User: I have a 65-residue minibinder for a Fido domain-containing protein from Lentilactobacillus.

Target: MNYLTKDDLIEINRLVIAAAQEGTVGVADPHGLETIVQQPSQQFFGREAYPNIWLKAAFLLQKITKKPVFFDGNKRTAFMATAFFLDLNNYSLKVSAQDGQDLVMETTLSADTEEQMVKIALFIKENSTLITR

Starting design: MSEELRRLREEYIREAEEVVRTSPSPRARRIAAFFIRALREYPEEYIRLFLGGRGGEEDFAGWHE

A model of the two together, with the target as the first chain:
């Protein structure tokens, strides 16, 4: 499993802001950012907290969206970080623009719960395909 | 794809290509290369997700927050 680093999320945020030519690049919550990058690989009592790629991807989308660790571009950063995480692990997330926006907005408006994370994970799984080399 | 959306896609690709050419970070170059592939392989869907509202795409209101 290939994981994102703190620097990866910072670079993704920079690119998303550069494309929009609006907003402020940067980290507003450094401790929150560190927590978000550490959790996908976390284990408790010898068991993975997020035991499959879909839950790990859903964690990233949910937590970056719900805990805005950047000054700006948190929703776009959350989506692109999730897509890049999947790409690092040989999956391509393919959604319509409307479905991608709806996913992020529903994540933003829903409760920050494990139940919601499972729903996000199922959606990501249903819309991802294995990349052939 | 609208002319404004096409222009914004070209601007975004150009900025990511600058990162690929000039960044001393191999990982930053890989992220930028990923962004370029995404825009070229899935241009309308990814462009709308990145650039919503900027080129007059009103259905992306609030997306930039």
């Amino acid at each position: 499993m290939n994981y994102l680093t703190k620097d990866d999320l910072i670079e993704i945020n920079r690119l998303v802001i550069a494309a929009a030519q609006e907003g402020t690049v940067g980290v507003a919550d450094p401790h929150g950012l560190e927590t978000i990058v550490q959790q996908p690989s976390q284990q408790f009592f010898g068991r993975e907290a997020y035991p499959n790629i879909w839950l790990k991807a859903a964690f990233l989308l949910q937590k970056i969206t719900k805990k805005p660790v950047f000054f700006d571009g948190n929703k776009r950063t959350a989506f692109m970080a999730t897509a890049f995480f999947l790409d690092l692990n040989n999956y391509s997330l393919k959604v319509s623009a409307q479905d991608g926006q709806d996913l992020v907005m529903e994540t933003t408006l829903s409760a920050d719960t494990e139940e919601q994370m499972v729903k996000i994970a199922l959606f990501i799984k249903e819309n991802s395909t294995l990349i052939t080399r | 794809m609208s002319e404004e959306l096409r222009r914004l896609r070209e601007e975004y690709i150009r900025e990511a290509e600058e990162v690929v050419r000039t960044s001393p970070s191999p990982r930053a170059r890989r992220i930028a290369a990923f962004f370029i592939r995404a825009l070229r392989e899935y241009p309308e869907e990814y462009i709308r997700l990145f650039l919503g509202g900027r080129g007059g795409e009103e259905d992306f209101a609030g997306w930039h927050e």

How does it sit?

Expert: The binder's second helix lies across target Ile12, Leu15, Met80 and Phe84, a hydrophobic patch bordered by Asp8, Glu11 and Asp87. Its first helix touches target Leu15 and Ala19, while its third helix and tail reach target Ala97, Gln101 and Arg76. All structures and binding effects here are computed estimates, untested by experiment.

User: What does I31E do?

Expert: Binder Ile31, in helix 2, rests against target Asp8, Glu11, Ile12 and Phe84. The mutation is expected to hurt, so the start remains the incumbent, the best design so far. The variant cannot be placed reliably, but an acid probably suits neither the hydrophobic neighbors nor the acidic ones.

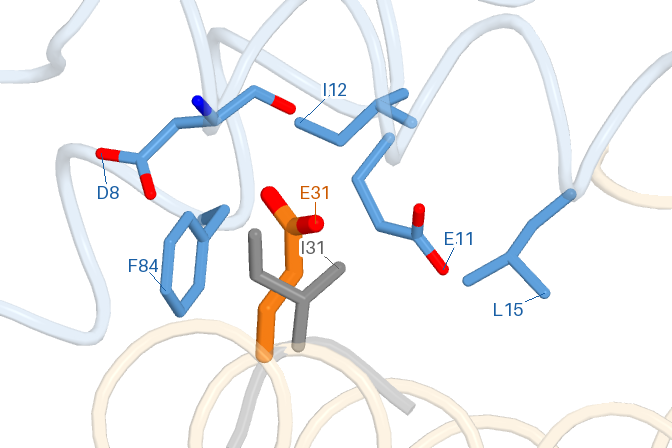
I31E, with the old side chain gray, the new one orange, and target Asp8, Glu11, Ile12, Leu15 and Phe84 blue. In every panel, a dashed line is a polar contact in that particular model; the text follows the consensus of the predictions, so the two can differ.

User: And E11F?

Expert: The binder's own Glu11, in helix 1, only grazes target Gln21. Predicted affinity is about the same, and the incumbent stays. The ring lies against that glutamine, probably too peripheral a contact to matter.

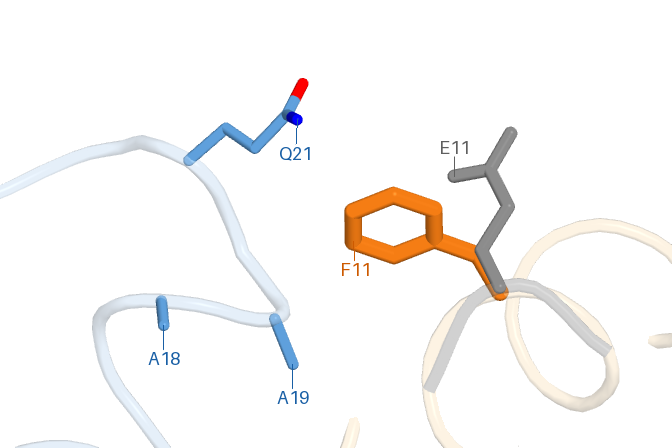
E11F near target Ala18, Ala19 and Gln21.

User: What about R27H with Y46R?

Expert: Binder Arg27, in helix 2, forms a salt bridge with target Asp8 and a hydrogen bond to the Tyr3 backbone; binder Tyr46, in helix 3, touches target Met80. The modelled interaction gets weaker. The histidine hydrogen-bonds to target Thr5 and Asp8, and the new arginine lies along target Lys94 to Ser96. Losing either the charge pair or the methionine contact could be responsible.

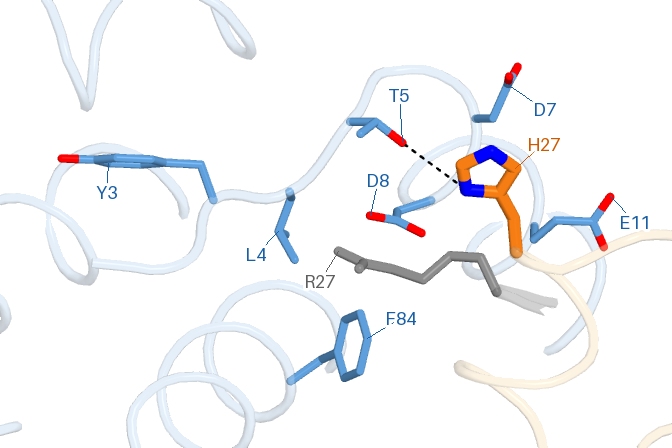
R27H near target Tyr3, Thr5, Asp7 and Asp8.

User: How does R30E fare?

Expert: Binder Arg30, in helix 2, leans on target Phe84. Predicted affinity increases, making this variant the incumbent. Glutamate keeps that contact, and binder Arg27 now reaches the same ring. Removing a nearby positive charge may help that arginine settle.

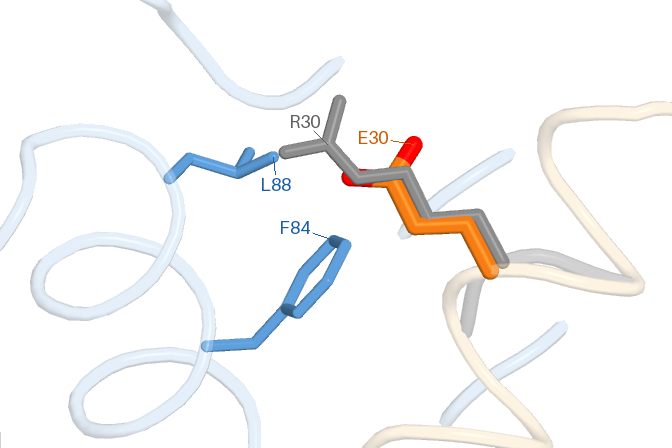
R30E beside target Phe84 and Leu88.

User: What happens with F35V?

Expert: From helix 2, binder Phe35 spans target Ile12, Leu15, Val16 and Met80. This variant is expected to be a weaker binder. Valine reaches only the methionine, presumably leaving the hydrophobic pocket underfilled.

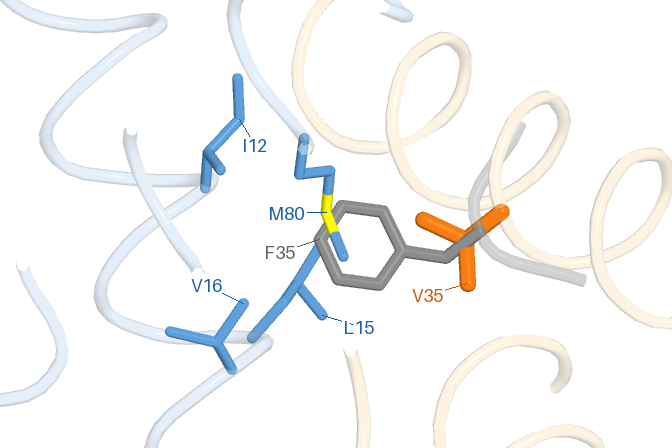
F35V among target Ile12, Leu15, Val16 and Met80.

User: And F50L?

Expert: Binder Phe50, in helix 3, touches target Met80. The mutation is expected to help and is carried forward. Leucine holds that contact, while binder Tyr46 gains a hydrogen bond to the target's Leu93 backbone and binder Phe34 loses touch with the methionine. A smaller side chain may let helix 3 seat better.

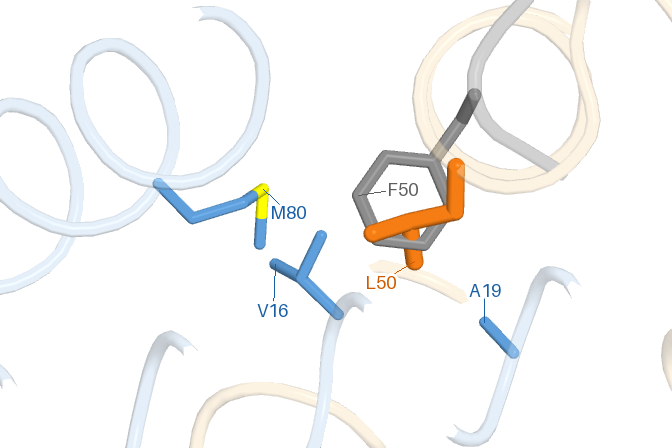
F50L near target Val16, Ala19 and Met80.

User: What about F34K together with F35Q?

Expert: Binder Phe34 covers target Ala83, Phe84 and Asp87, next to binder Phe35 in its pocket. Predicted affinity decreases sharply. No dependable binding arrangement emerges, plausibly because two polar side chains strip helix 2 of much of its hydrophobic face.

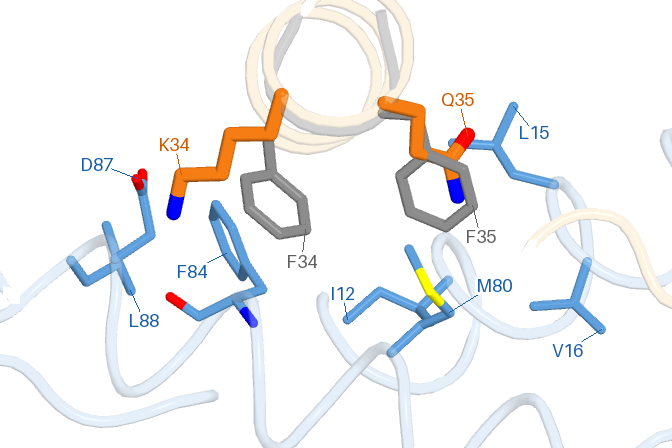
F34K and F35Q overlaid on the earlier pose, near target Ile12, Leu15, Met80, Phe84 and Asp87.

User: What does E45S do?

Expert: Binder Glu45, in helix 3, meets target Ser96. The modelled interaction is essentially unchanged, so glutamate stays. Serine hydrogen-bonds to the target's Val95 backbone and touches Ala97, but hydrogen bonds lost from the binder's tail may offset that.

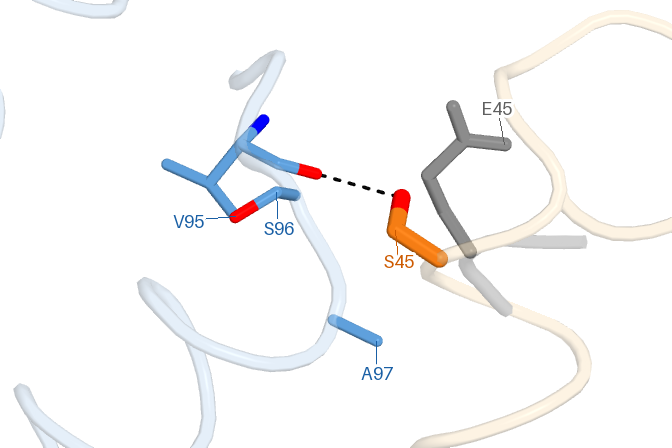
E45S beside target Val95, Ser96 and Ala97.

User: How about F34H?

Expert: Binder Phe34 sits against target Ala83, Phe84 and Asp87. This mutation is expected to hurt badly. Histidine keeps the latter two contacts but loses the alanine, suggesting that a smaller, more polar ring covers this surface poorly.

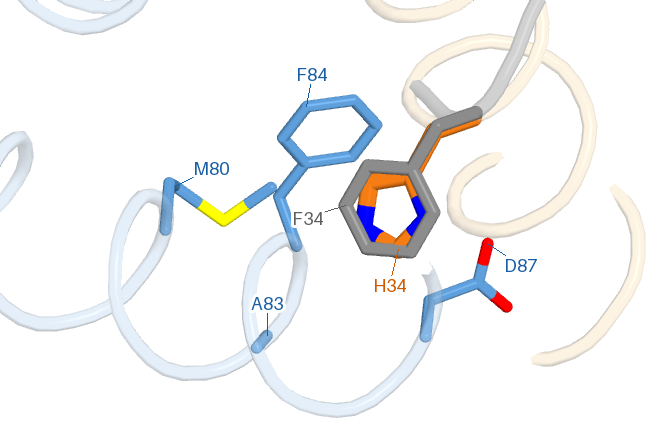
F34H among target Met80, Ala83, Phe84 and Asp87.

User: And A16L?

Expert: Binder Ala16, in helix 1, makes no lasting target contact. The variant is expected to be a stronger binder and becomes the incumbent. Leucine reaches target Leu15, probably extending the hydrophobic patch around binder Phe35.

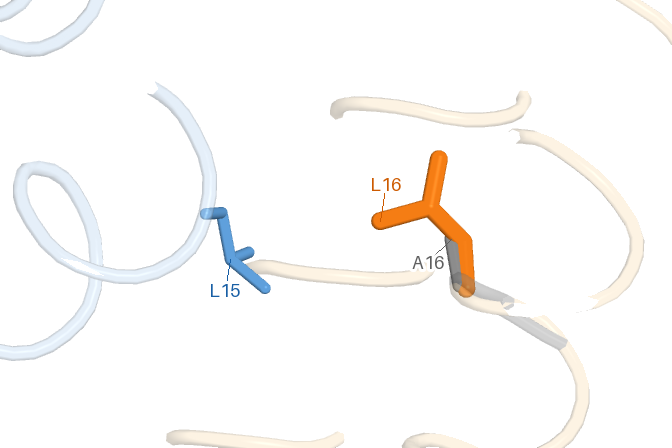
A16L beside target Leu15.

User: What happens with F35D?

Expert: Binder Phe35 still contacts target Ile12, Leu15, Val16 and Met80. The modelled interaction gets much weaker. Aspartate touches only the methionine, which binder Tyr46 and Leu50 no longer reach. Burying a charge likely adds to the cost of the lost bulk seen with valine.

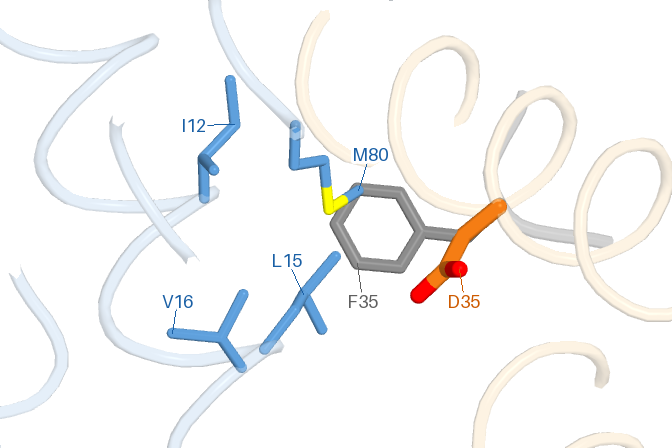
F35D among target Ile12, Leu15, Val16 and Met80.

User: What of E30V with R37N?

Expert: In helix 2, binder Glu30 touches target Phe84, and binder Arg37 forms a salt bridge with target Asp87. Predicted affinity hardly moves, and neither mutation is kept. Valine maintains the ring contact, while asparagine loses the bridge. Unless the effects cancel, neither that bridge nor an acid at position 30 seems essential.

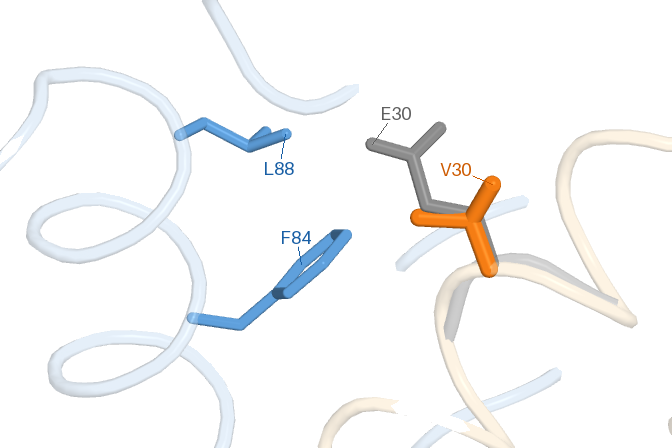
E30V beside target Phe84 and Leu88.

User: And G55A?

Expert: Binder Gly55, in helix 3, has no regular partner on the target. The mutation is expected to make little difference, so the incumbent stands. Alanine finds no partner either.

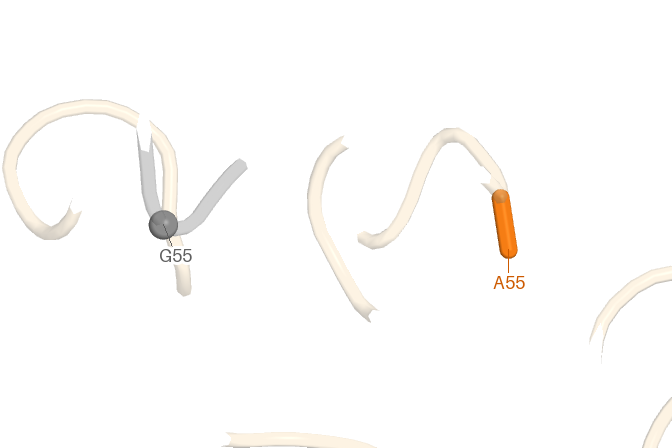
G55A, with the old binder overlaid on the new pose and no target residue close enough to draw.

User: How does A32W fare?

Expert: Binder Ala32, in helix 2, just brushes target Leu15. This variant is expected to be a far weaker binder. Tryptophan contacts that leucine and hydrogen-bonds to target Glu11, but binder Leu16, Arg27 and Ile31 lose their respective contacts with target Leu15, Phe84 and Ile12. Its bulk probably wedges the surfaces apart.

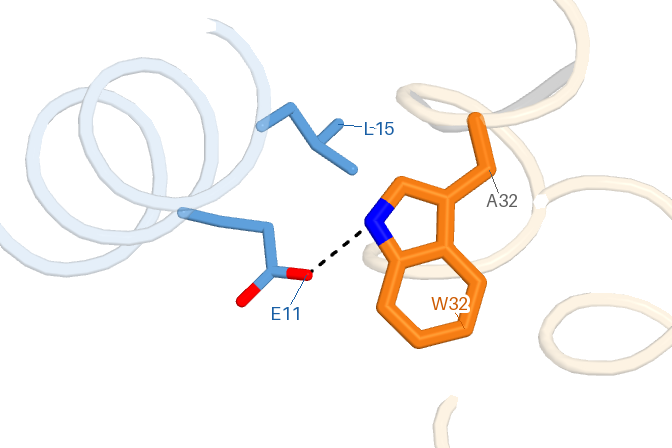
A32W beside target Glu11 and Leu15.

User: What about Y42Q with R48L?

Expert: Binder Tyr42, in a loop, rests on target Lys94; binder Arg48, in helix 3, rests on target Ala97. The modelled interaction gets stronger, and both mutations join the incumbent. Those contacts persist, and glutamine adds a hydrogen bond to the target's Leu93 backbone. That bond or leucine's nonpolar match with alanine could explain the gain; their shares cannot be separated.

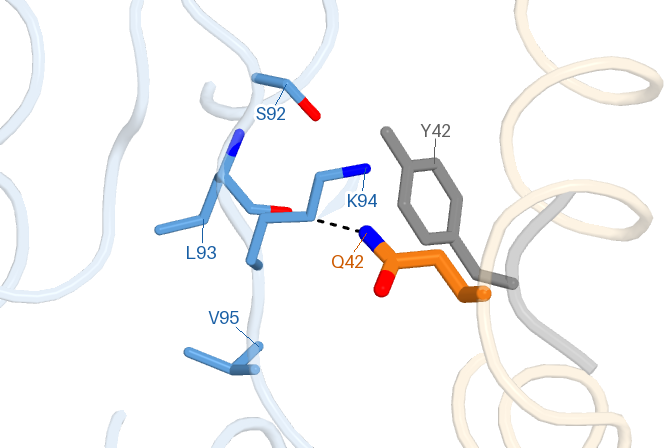
Y42Q near target Ser92, Leu93, Lys94 and Val95.

User: What does E65D do?

Expert: The binder's terminal Glu65 hydrogen-bonds through its backbone to target Gly73 and Asn74. Predicted affinity stays about level, so glutamate remains. Aspartate bonds to the backbone of both and of target Lys75, while other tail bonds disappear, perhaps an even trade.

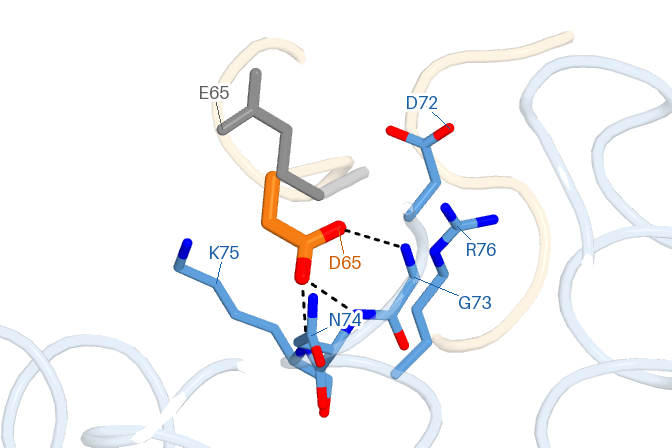
E65D along target Asp72 to Arg76.

User: And I47A with G55A?

Expert: Neither binder Ile47 nor Gly55, both in helix 3, consistently touches the target. Together the mutations are expected to help, and this variant becomes the incumbent. Neither alanine makes steady contact, though binder Glu45 gains a hydrogen bond to the target's Ala97 backbone. G55A alone was neutral in an earlier design, which points toward I47A or the combination, but the contacts offer no clear explanation.

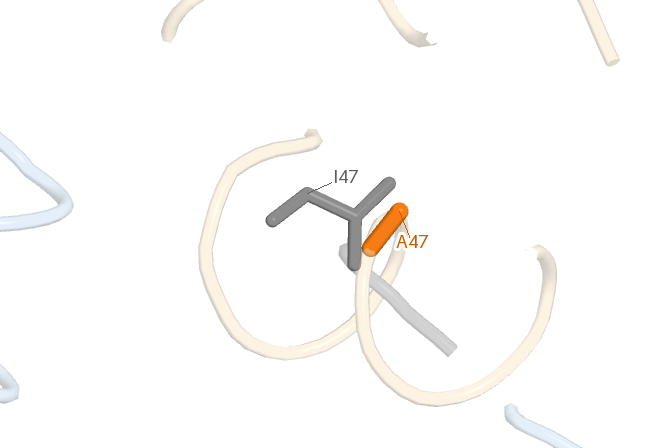
I47A, with no target residue close enough to draw.

User: How about L48V with H64Y?

Expert: Binder Leu48 touches target Ala97, and His64 in the binder's tail skims target Arg76. The variant is expected to bind about as well and is not adopted. Valine keeps the alanine contact, apparently enough here, and tyrosine hydrogen-bonds to the arginine through its own backbone.

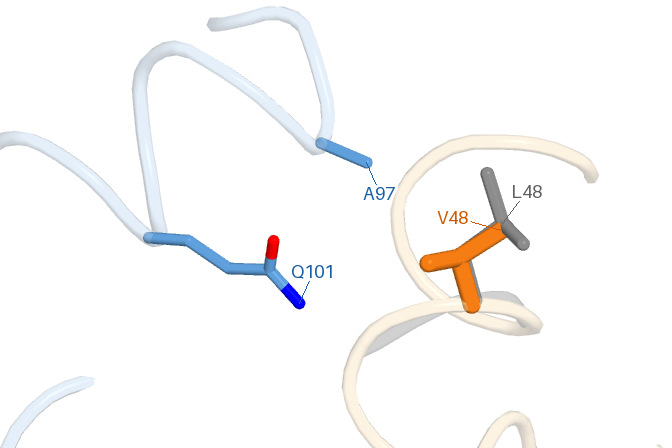
L48V near target Ala97 and Gln101.

User: And F60W?

Expert: Phe60, in the binder's tail, lies over target Ala97, Gln98 and Gln101. The modelled interaction holds roughly steady, leaving the incumbent in place. Tryptophan covers similar ground and hydrogen-bonds to target Gln98, so either ring seems to fit.

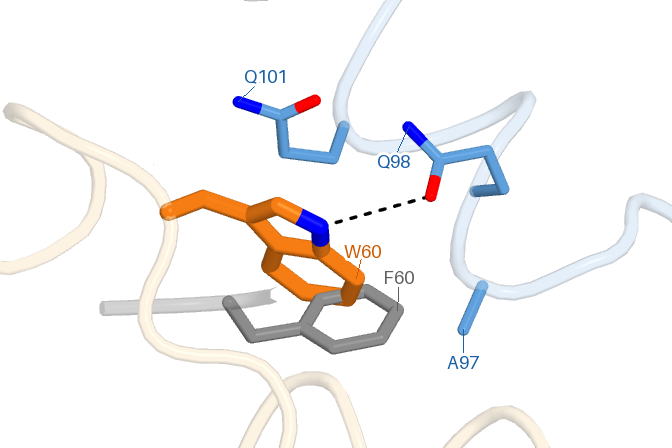
F60W beside target Ala97, Gln98 and Gln101.

User: Which design comes out best?

Expert: The variant carrying A16L, R30E, Y42Q, I47A, R48L, F50L and G55A, which is expected to be a much stronger binder than the start.

Its sequence: MSEELRRLREEYIRELEEVVRTSPSPRAREIAAFFIRALREQPEEYALLLLGGRAGEEDFAGWHE

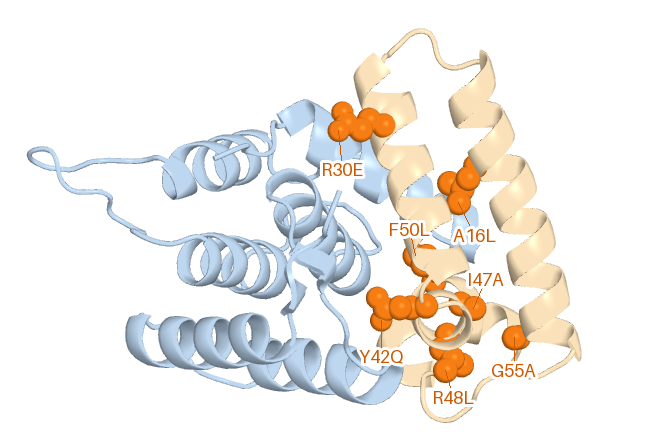
The final complex, with the target pale blue, the binder pale orange and side chains that differ from the start as orange spheres.

User: So what does this target want from a binder?

Expert: The predictions favor a hydrophobic face on helix 2, with binder Ile31, Phe34 and Phe35 covering the patch around target Ile12, Leu15, Met80 and Phe84, and a small residue at binder position 32. Around that core they favor leucines at binder positions 16 and 50, and glutamate, or perhaps valine, over arginine at 30.

On evidence from paired mutations only, they also favor keeping binder Arg27 and Tyr46, and adopting Gln42 with Leu48 and Ala47 with Ala55. Binder positions 11, 45, 60, 64 and 65 appear tolerant of the substitutions tried. The predictions argue against charge at binder position 31, bulk at 32, and smaller or polar replacements for the rings at 34 and 35.